Designing an antibody against a Mobiluncus mulieris toxin

A tyrosine sits in a short helical stretch near the end of our target, the toxin component of a Mobiluncus mulieris toxin-antitoxin system. The starting antibody Fv meets this ring, the methionine and proline shortly before it, and a neighboring patch of strands.

The target sequence: MSKIIPSAYKHGFTDADILCAWDNYVWQIVEVQEPPKVIRLGYDSKARALEVGGVFDSEDWLIIHAMKARKKYLQQVPMPVRGYLL

The starting antibody: VH: QVQLVQSGAEVKETGESLNISCKVSGNPLPVQFVSWVRQMPGNGLEWMGRIHVEASQKNYRPSFQGHVTISADKSTSTAYLQWRSLKASDTAMYYCARVYFDRGYANASAPIFDIWGQGTMVTVSS VL: EIVMTQSPLTLPVTPGAPASISCRSSQSSDYSDGYYFPDWYLQKPGQSPQLLIYLTSKRFSGVPDRFSGSGSGTDFTLKISRVEAEDVGVYYCMQIYEYSDFGQGTRLEIK

This is the structural model for those sequences.
């Protein structure tokens, strides 16, 4: 189960938008292996490409970050998948 | 349960316009990509391009860009393949296919064509 | 564009015998950090294509375990351990990079 914490709302996305992009991600970037910290790139319910950051806390993902996907993450997506995010 | 239903066969003449459709029905993902694939008579499969149905963002194989137009109507979950002026060489079977992102590895999704339409045969006479 | 070259182009097989289809790509999949493939599709006579194998070796849902895929780098293989009459059709490998590039197809026939 995923839990959204206050920092994830900083850029004005709703619970529904954030969870849509998080649950239906196209690409996941692993930033830290232990504890797992990831950036998921996906489309929200309004067809916006979001970057959604999460940290695994023993049993749950904590969603700590959500905003419109930035170039620094889009550039990390391999060619086979990148075209689906642009 | 998810189905891609294509419009019916077309018999056209060179120079005519054409719009064929691919409707996605069932319980679709919140984000949908549809690819178009051509199969000329007696030949193999040839990817033409794809479209993000909700955002209308599209990518073409370069040889098809400018020759056909790929579009979508998000309100009906329908993708389209359009010609302004058909050529005899456009005679082919045209398939649409849903792109699904399966999680093949921990941090990777694999785009696969998991569901295909039944095909639309287009015959263009000169 | 990636050129996918299949061999053989026609494969006559005795029922119950094994079959092997090779696919060579013009660009190594190792370059893509293992997110490459090929996928394998079957087009039975008069039907739309259907997915068999993806990510080189993963069977799609409902595909019998007599189908297997393997390979690395530029060389990939689809194997059918015991060919059945229902396996007749054209097999395509496909690799995704910038575009989705199909091989030219291998027609499997019962002899």
């Amino acid at each position: 189960m995923s839990k959204i914490i206050p920092s994830a709302y900083k850029h004005g996305f709703t619970d529904a938008d954030i969870l849509c992009a998080w649950d239906n991600y196209v690409w996941q970037i692993v930033e830290v292996q232990e504890p797992p910290k990831v950036i998921r790139l996906g489309y929200d319910s309004k067809a916006r490409a979001l970057e959604v950051g999460g940290v695994f806390d023993s049993e749950d993902w904590l969603i700590i970050h959500a905003m419109k996907a930035r170039k620094k993450y889009l550039q990390q997506v391999p060619m086979p998948v990148r075209g689906y995010l642009l | 349960q998810v189905q891609l239903v294509q419009s019916g066969a077309e018999v056209k003449e060179t120079g005519e316009s054409l719009n064929i459709s691919c409707k996605v029905s069932g319980n679709p993902l919140p984000v949908q990509f549809v690819s178009w694939v051509r199969q000329m008579p007696g030949n193999g499969l040839e990817w033409m391009g794809r479209i993000h149905v909700e955002a209308s963002q599209k990518n073409y194989r370069p040889s098809f860009q400018g020759h056909v137009t790929i579009s979508a109507d998000k309100s009906t979950s329908t993708a389209y393949l359009q010609w302004r002026s058909l050529k005899a060489s456009d005679t082919a079977m045209y398939y649409c296919a849903r792109v699904y992102f399966d999680r093949g590895y921990a941090n990777a999704s694999a785009p696969i064509f998991d569901i295909w339409g039944q095909g639309t045969m287009v015959t263009v006479s000169s | 564009e990636i050129v996918m070259t299949q061999s053989p182009l026609t494969l006559p097989v005795t029922p119950g015998a094994p079959a092997s289809i090779s696919c060579r790509s013009s660009q190594s999949s190792d370059y893509s950090d293992g997110y490459y493939f090929p996928d394998w599709y079957l087009q039975k006579p008069g039907q739309s294509p259907q997915l068999l194998i993806y990510l080189t070796s993963k069977r799609f849902s409902g595909v019998p375990d007599r189908f297997s895929g393997s390979g690395s780098g530029t060389d990939f293989t689809l194997k059918i351990s015991r060919v059945e009459a229902e396996d007749v059709g054209v097999y395509y490998c496909m690799q995704i990079y910038e575009y989705s590039d199909f091989g030219q197809g291998t027609r499997l026939e019962i002899k």

Antibody residues are marked heavy or light and numbered sequentially along each chain, so our tyrosine, Tyr84, like any residue without a chain label, belongs to the target. Each trial makes a substitution in the reference, the best design so far. All structures and binding changes here are computed, with none measured in a lab.

What happens when heavy F101Y adds a hydroxyl in CDR-H3? It is predicted to weaken binding greatly. The original phenylalanine lies against Val26 and Tyr84, while the tyrosine variant has no reliable placement on the target. The longer side chain may not fit there.

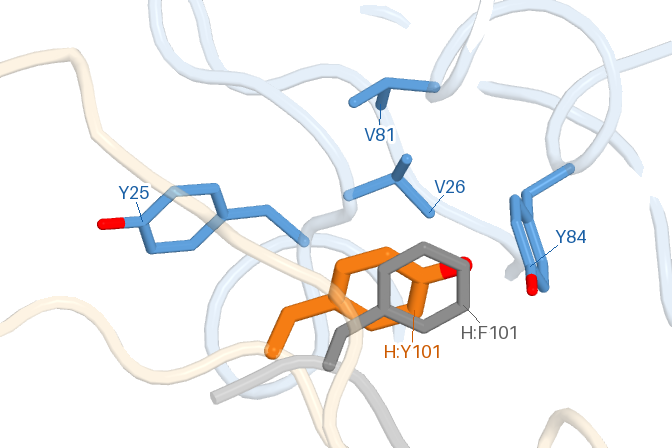
Heavy F101Y, old side chain gray and new orange, with target Tyr25, Val26, Val81 and Tyr84 in blue. Each close-up shows one of several predicted models, with close polar atoms joined by dashes; the discussion ignores those that don't recur across predictions.

How does a bigger side chain fare in CDR-H2, with heavy Q57W? Predicted binding is about the same. Glutamine touches Leu86, and tryptophan reaches Gly83 and Tyr84 as well, but light Tyr35 loses its contact with Trp27. The gain and loss may cancel, and glutamine stays.

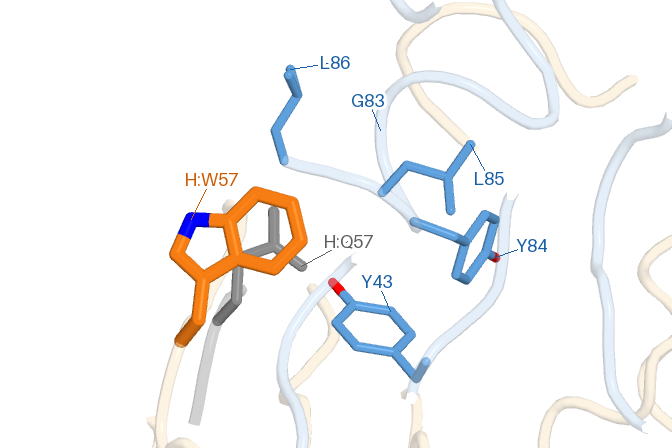
Heavy Q57W with target Gly83, Tyr84 and Leu86.

What about a proline in CDR-H3, heavy F101P? This is predicted to be very harmful. The ring that rests on Val26 and Tyr84 is gone, and no convincing complex emerges. Proline also restricts the backbone, which could distort the loop.

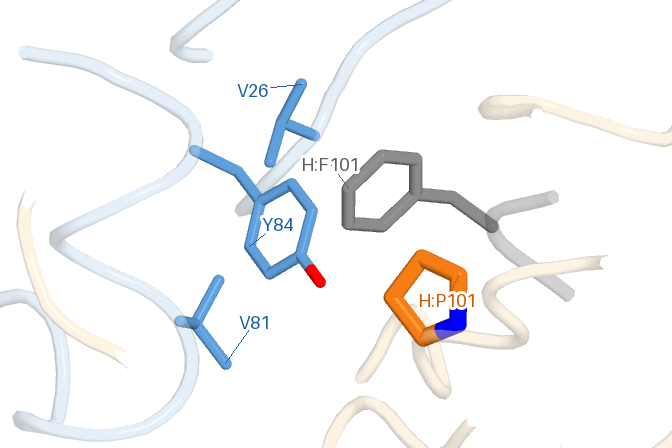
Heavy F101P with target Val26, Val81 and Tyr84.

Does shortening an acidic side chain in CDR-L3, light E98D, matter? It is predicted to be harmless, with no gain to carry forward. Either residue only grazes Met79. Elsewhere, heavy Arg103 picks up contact with Asn24, while hydrogen bonds from CDR-H3 to Tyr25 and Gln28 disappear.

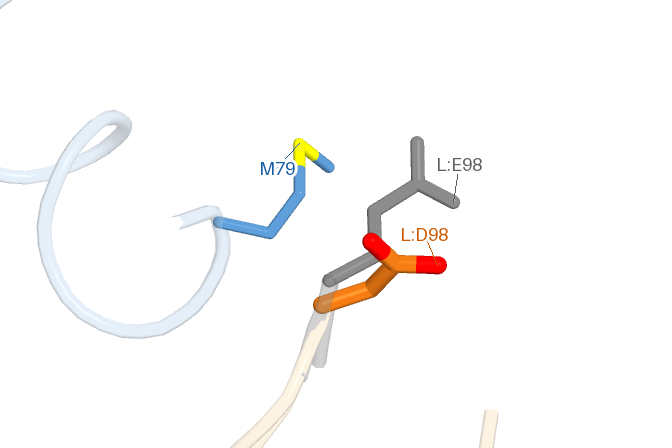
Light E98D with target Met79.

How does CDR-H3 take a negative charge, through heavy P111E? Binding is predicted to weaken sharply. Proline sits against Tyr84, whereas the glutamate variant finds no dependable fit. The likely costs are a looser loop and a charge beside a largely nonpolar surface.

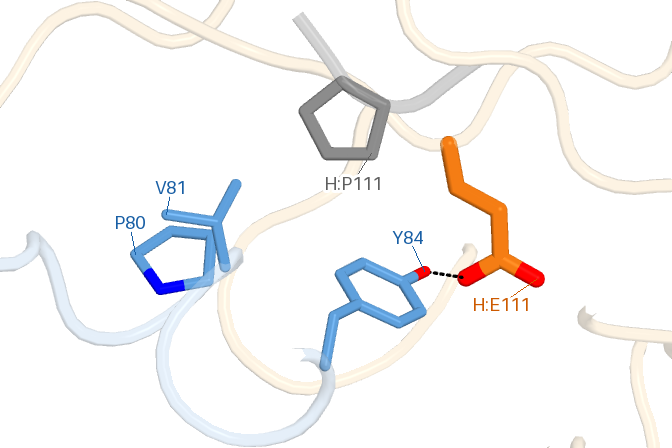
Heavy P111E with target Pro80, Val81 and Tyr84.

What if light E98N swaps the CDR-L3 acid for a neutral amide? This is predicted to strengthen binding, and it becomes the reference. Asparagine, like glutamate, scarcely reaches Met79. Heavy Arg103 gains contact with Asn24 and loses a hydrogen bond to Tyr25, and light Tyr35 leaves Trp27. Aspartate brings those same arginine changes without benefit, so removing the charge is the more plausible explanation.

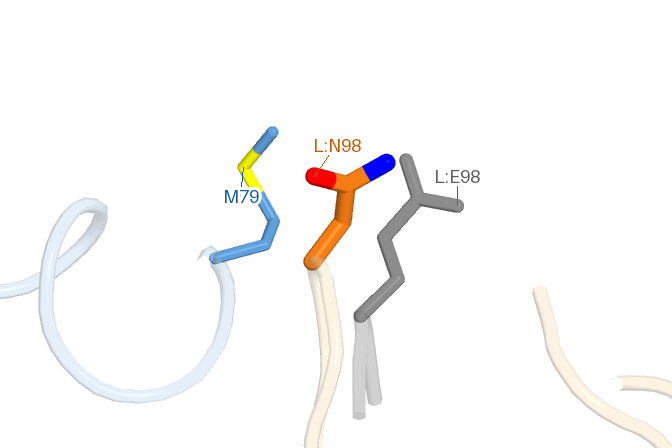
Light E98N with target Met79.

Can leucine stand in for a CDR-H1 ring, as heavy F33L? The substitution is predicted to be harmful. Phenylalanine presses on Tyr43 and Tyr84, but leucine merely brushes Tyr84, and CDR-H3 loses hydrogen bonds to the backbone of Tyr25 and Val26. A broad, flat ring seems better able to span the tyrosines.

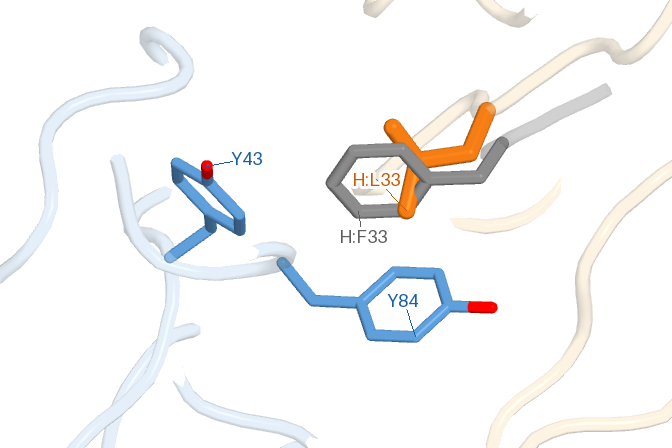
Heavy F33L with target Tyr43 and Tyr84.

What does a small polar residue do in CDR-H3, with heavy F101N? It is predicted to be helpful and joins light E98N in the reference. Phenylalanine's packing against Val26 and Tyr84 gives way to a hydrogen bond from asparagine to the Val26 backbone. The antibody shifts: heavy Gln32 now hydrogen bonds to the backbone of Asn24 and Tyr25, heavy Phe33 trades Tyr43 for Val26, and heavy Ala108 leaves Trp27. A compact amide can apparently pair with this strand's backbone in a way that bulky tyrosine and rigid proline cannot.

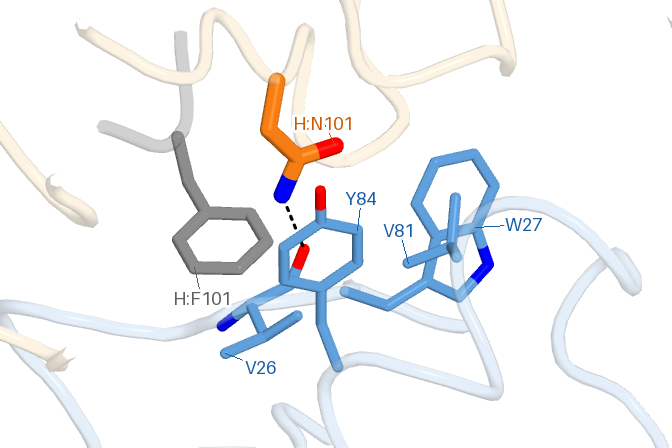
Heavy F101N with target Val26, Trp27, Val81 and Tyr84.

What follows from trimming CDR-L3 with light I96A? It is predicted to weaken binding severely. Isoleucine makes only glancing contact with Pro80 and Tyr84, yet the alanine variant cannot be placed with confidence. Those faint contacts do not explain the loss, though isoleucine might support the surrounding loops.

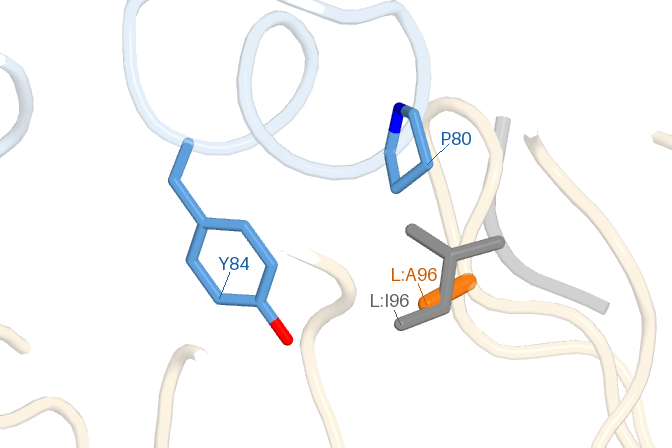
Light I96A, laid onto the earlier design's pose, with target Pro80 and Tyr84.

How about adding a hydroxyl in CDR-H2, heavy A55S? This is predicted to be very harmful. Alanine's methyl group rests against Tyr43, and with serine there is no trustworthy bound arrangement. The hydroxyl may have to shed water without finding a hydrogen bond in return.

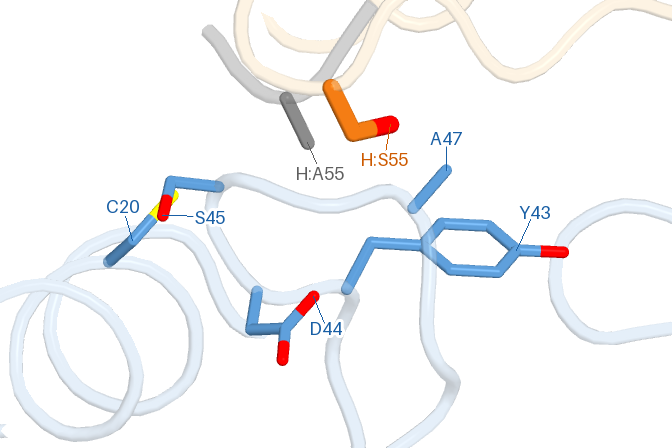
Heavy A55S with target Cys20, Tyr43, Asp44, Ser45 and Ala47.

Does a larger ring in CDR-L1, light F37W, make a difference? It is predicted to be neutral, and the reference stands. Phenylalanine touches Pro80, while tryptophan keeps no consistent hold on the target, suggesting that this particular contact is dispensable.

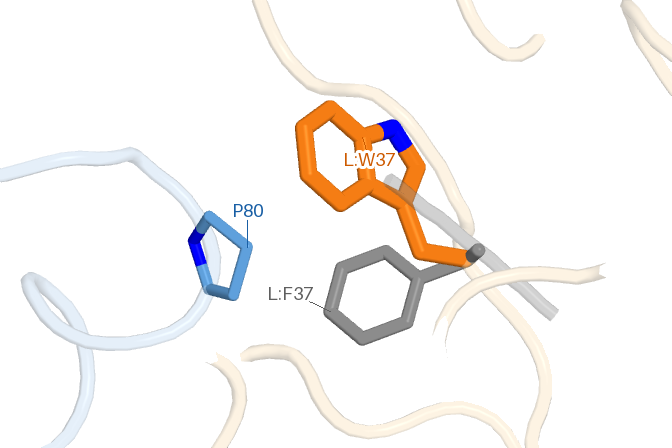
Light F37W with target Pro80.

What if light Y31D puts an acid in the same loop? Binding is predicted to weaken greatly. Tyrosine covers Met79 and Pro80, and the aspartate variant yields no credible complex. A short, charged side chain is probably a poor replacement for a ring lying on these nonpolar residues.

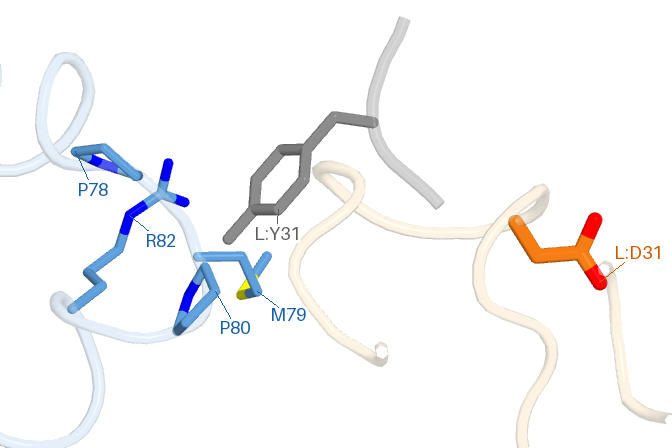
Light Y31D, laid onto the earlier design's pose, with target Pro78, Met79, Pro80 and Arg82.

How does CDR-H1 respond to serine, in heavy F33S? The change is predicted to be severely harmful. In this reference, phenylalanine bridges Val26 and Tyr84, and with serine the antibody's position becomes uncertain. So small a residue presumably leaves a gap between the target's strand and helix.

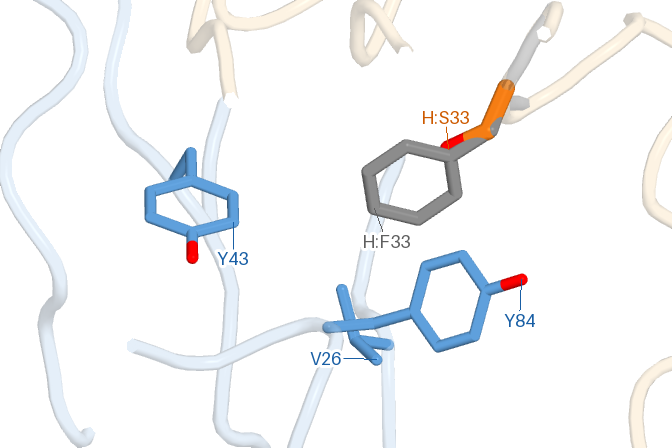
Heavy F33S, laid onto the earlier design's pose, with target Val26, Tyr43 and Tyr84.

What does a hydroxyl do on a CDR-L1 ring, with light F37Y? It is predicted to be harmless but no improvement, so phenylalanine stays. Tyrosine keeps the Pro80 contact and adds Met79. The aromatic residues tried here thus fare alike despite touching the target differently.

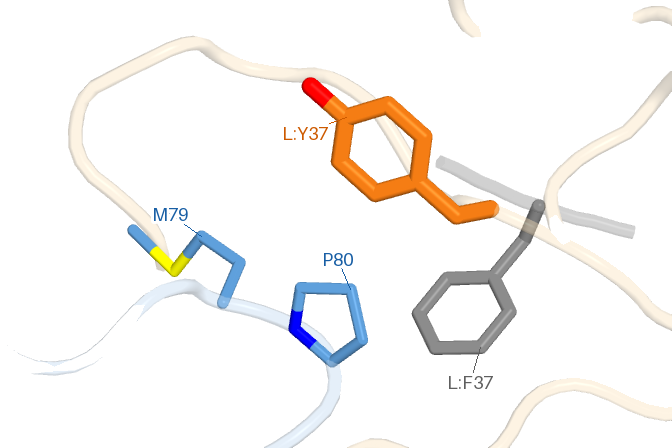
Light F37Y with target Met79 and Pro80.

What comes of heavy Y105P, in the middle of CDR-H3? Predicted binding hardly changes, and the substitution is not kept. Tyrosine only skims Tyr25 and Gln28, and proline makes no lasting contact. This part of the loop appears more tolerant of proline than heavy position 101.

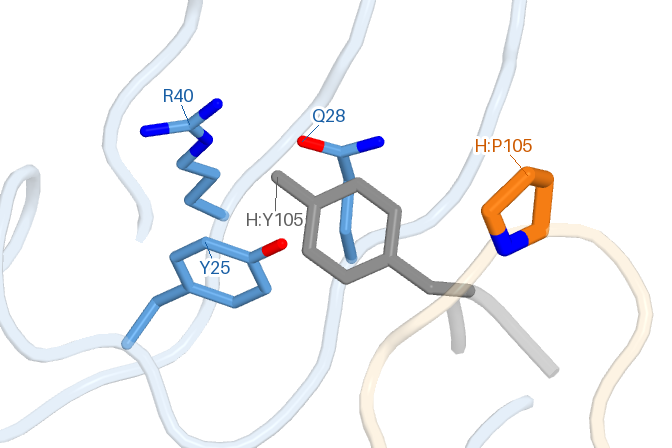
Heavy Y105P with target Tyr25, Gln28 and Arg40.

Does an extra carbon in CDR-H1, heavy V31I, register? It is predicted to strengthen binding and enters the reference. Neither valine, at this stage, nor isoleucine steadily touches the target. Elsewhere, light Leu55 gains contact with Pro80 and light Tyr97 with Gly83. The antibody may settle a little differently, but local contacts offer no explanation.

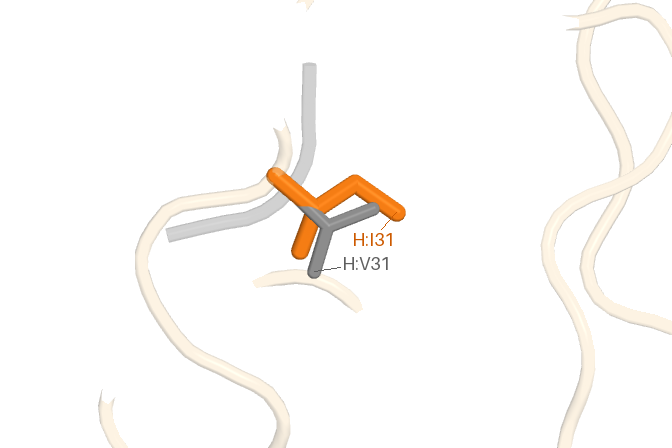
Heavy V31I, with no target residue close enough to be drawn.

How does heavy F33L fare in this updated reference? Here it is predicted to weaken binding greatly. Phenylalanine now contacts Val26, Tyr43 and Tyr84 together, and the leucine variant has no reliable binding position. The penalty is larger than before, perhaps because the shifted interface depends more on this ring.

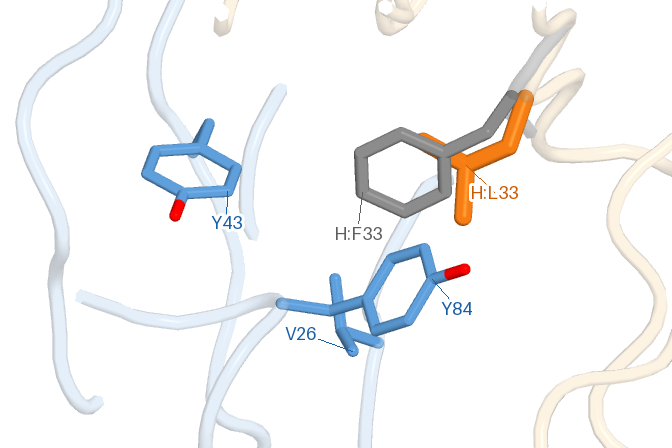
Heavy F33L, laid onto the earlier design's pose, with target Val26, Tyr43 and Tyr84.

The best design combines heavy V31I/F101N with light E98N. Its interface is modelled with confidence, and it is predicted to bind far more strongly than the starting antibody.

Its sequence: VH: QVQLVQSGAEVKETGESLNISCKVSGNPLPIQFVSWVRQMPGNGLEWMGRIHVEASQKNYRPSFQGHVTISADKSTSTAYLQWRSLKASDTAMYYCARVYNDRGYANASAPIFDIWGQGTMVTVSS VL: EIVMTQSPLTLPVTPGAPASISCRSSQSSDYSDGYYFPDWYLQKPGQSPQLLIYLTSKRFSGVPDRFSGSGSGTDFTLKISRVEAEDVGVYYCMQIYNYSDFGQGTRLEIK

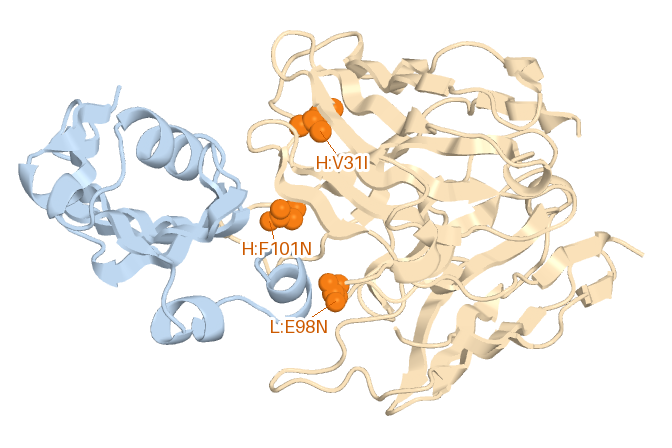
The final complex, target pale blue and antibody pale orange, with side chains that differ from the start as orange spheres.

For this target, the predictions favor nonpolar cover over Tyr84 and its surroundings. That means phenylalanine at heavy 33 to span Val26, Tyr43 and Tyr84, proline at heavy 111 against the helix, and alanine at heavy 55 beside Tyr43. Around Met79 and Pro80, they favor tyrosine at light 31 and the bulk of isoleucine at light 96.

Along Asn24 to Gln28, the preference is for partners that hydrogen bond to the target's backbone, as heavy Gln32, His52 and Arg103 do in the final model. Asparagine is favored at heavy 101, although its own bond to Val26 is not evident in that model, so its value may lie in the fit it allows. At the margins, a neutral amide suits light 98 and isoleucine suits heavy 31.

The changes to avoid, by these predictions, are shrinking heavy 33 or light 96, putting tyrosine or proline at heavy 101, and introducing an acid at heavy 111 or light 31 or a hydroxyl at heavy 55. Simply reaching more of the target from heavy 57 or light 37 brings no predicted gain.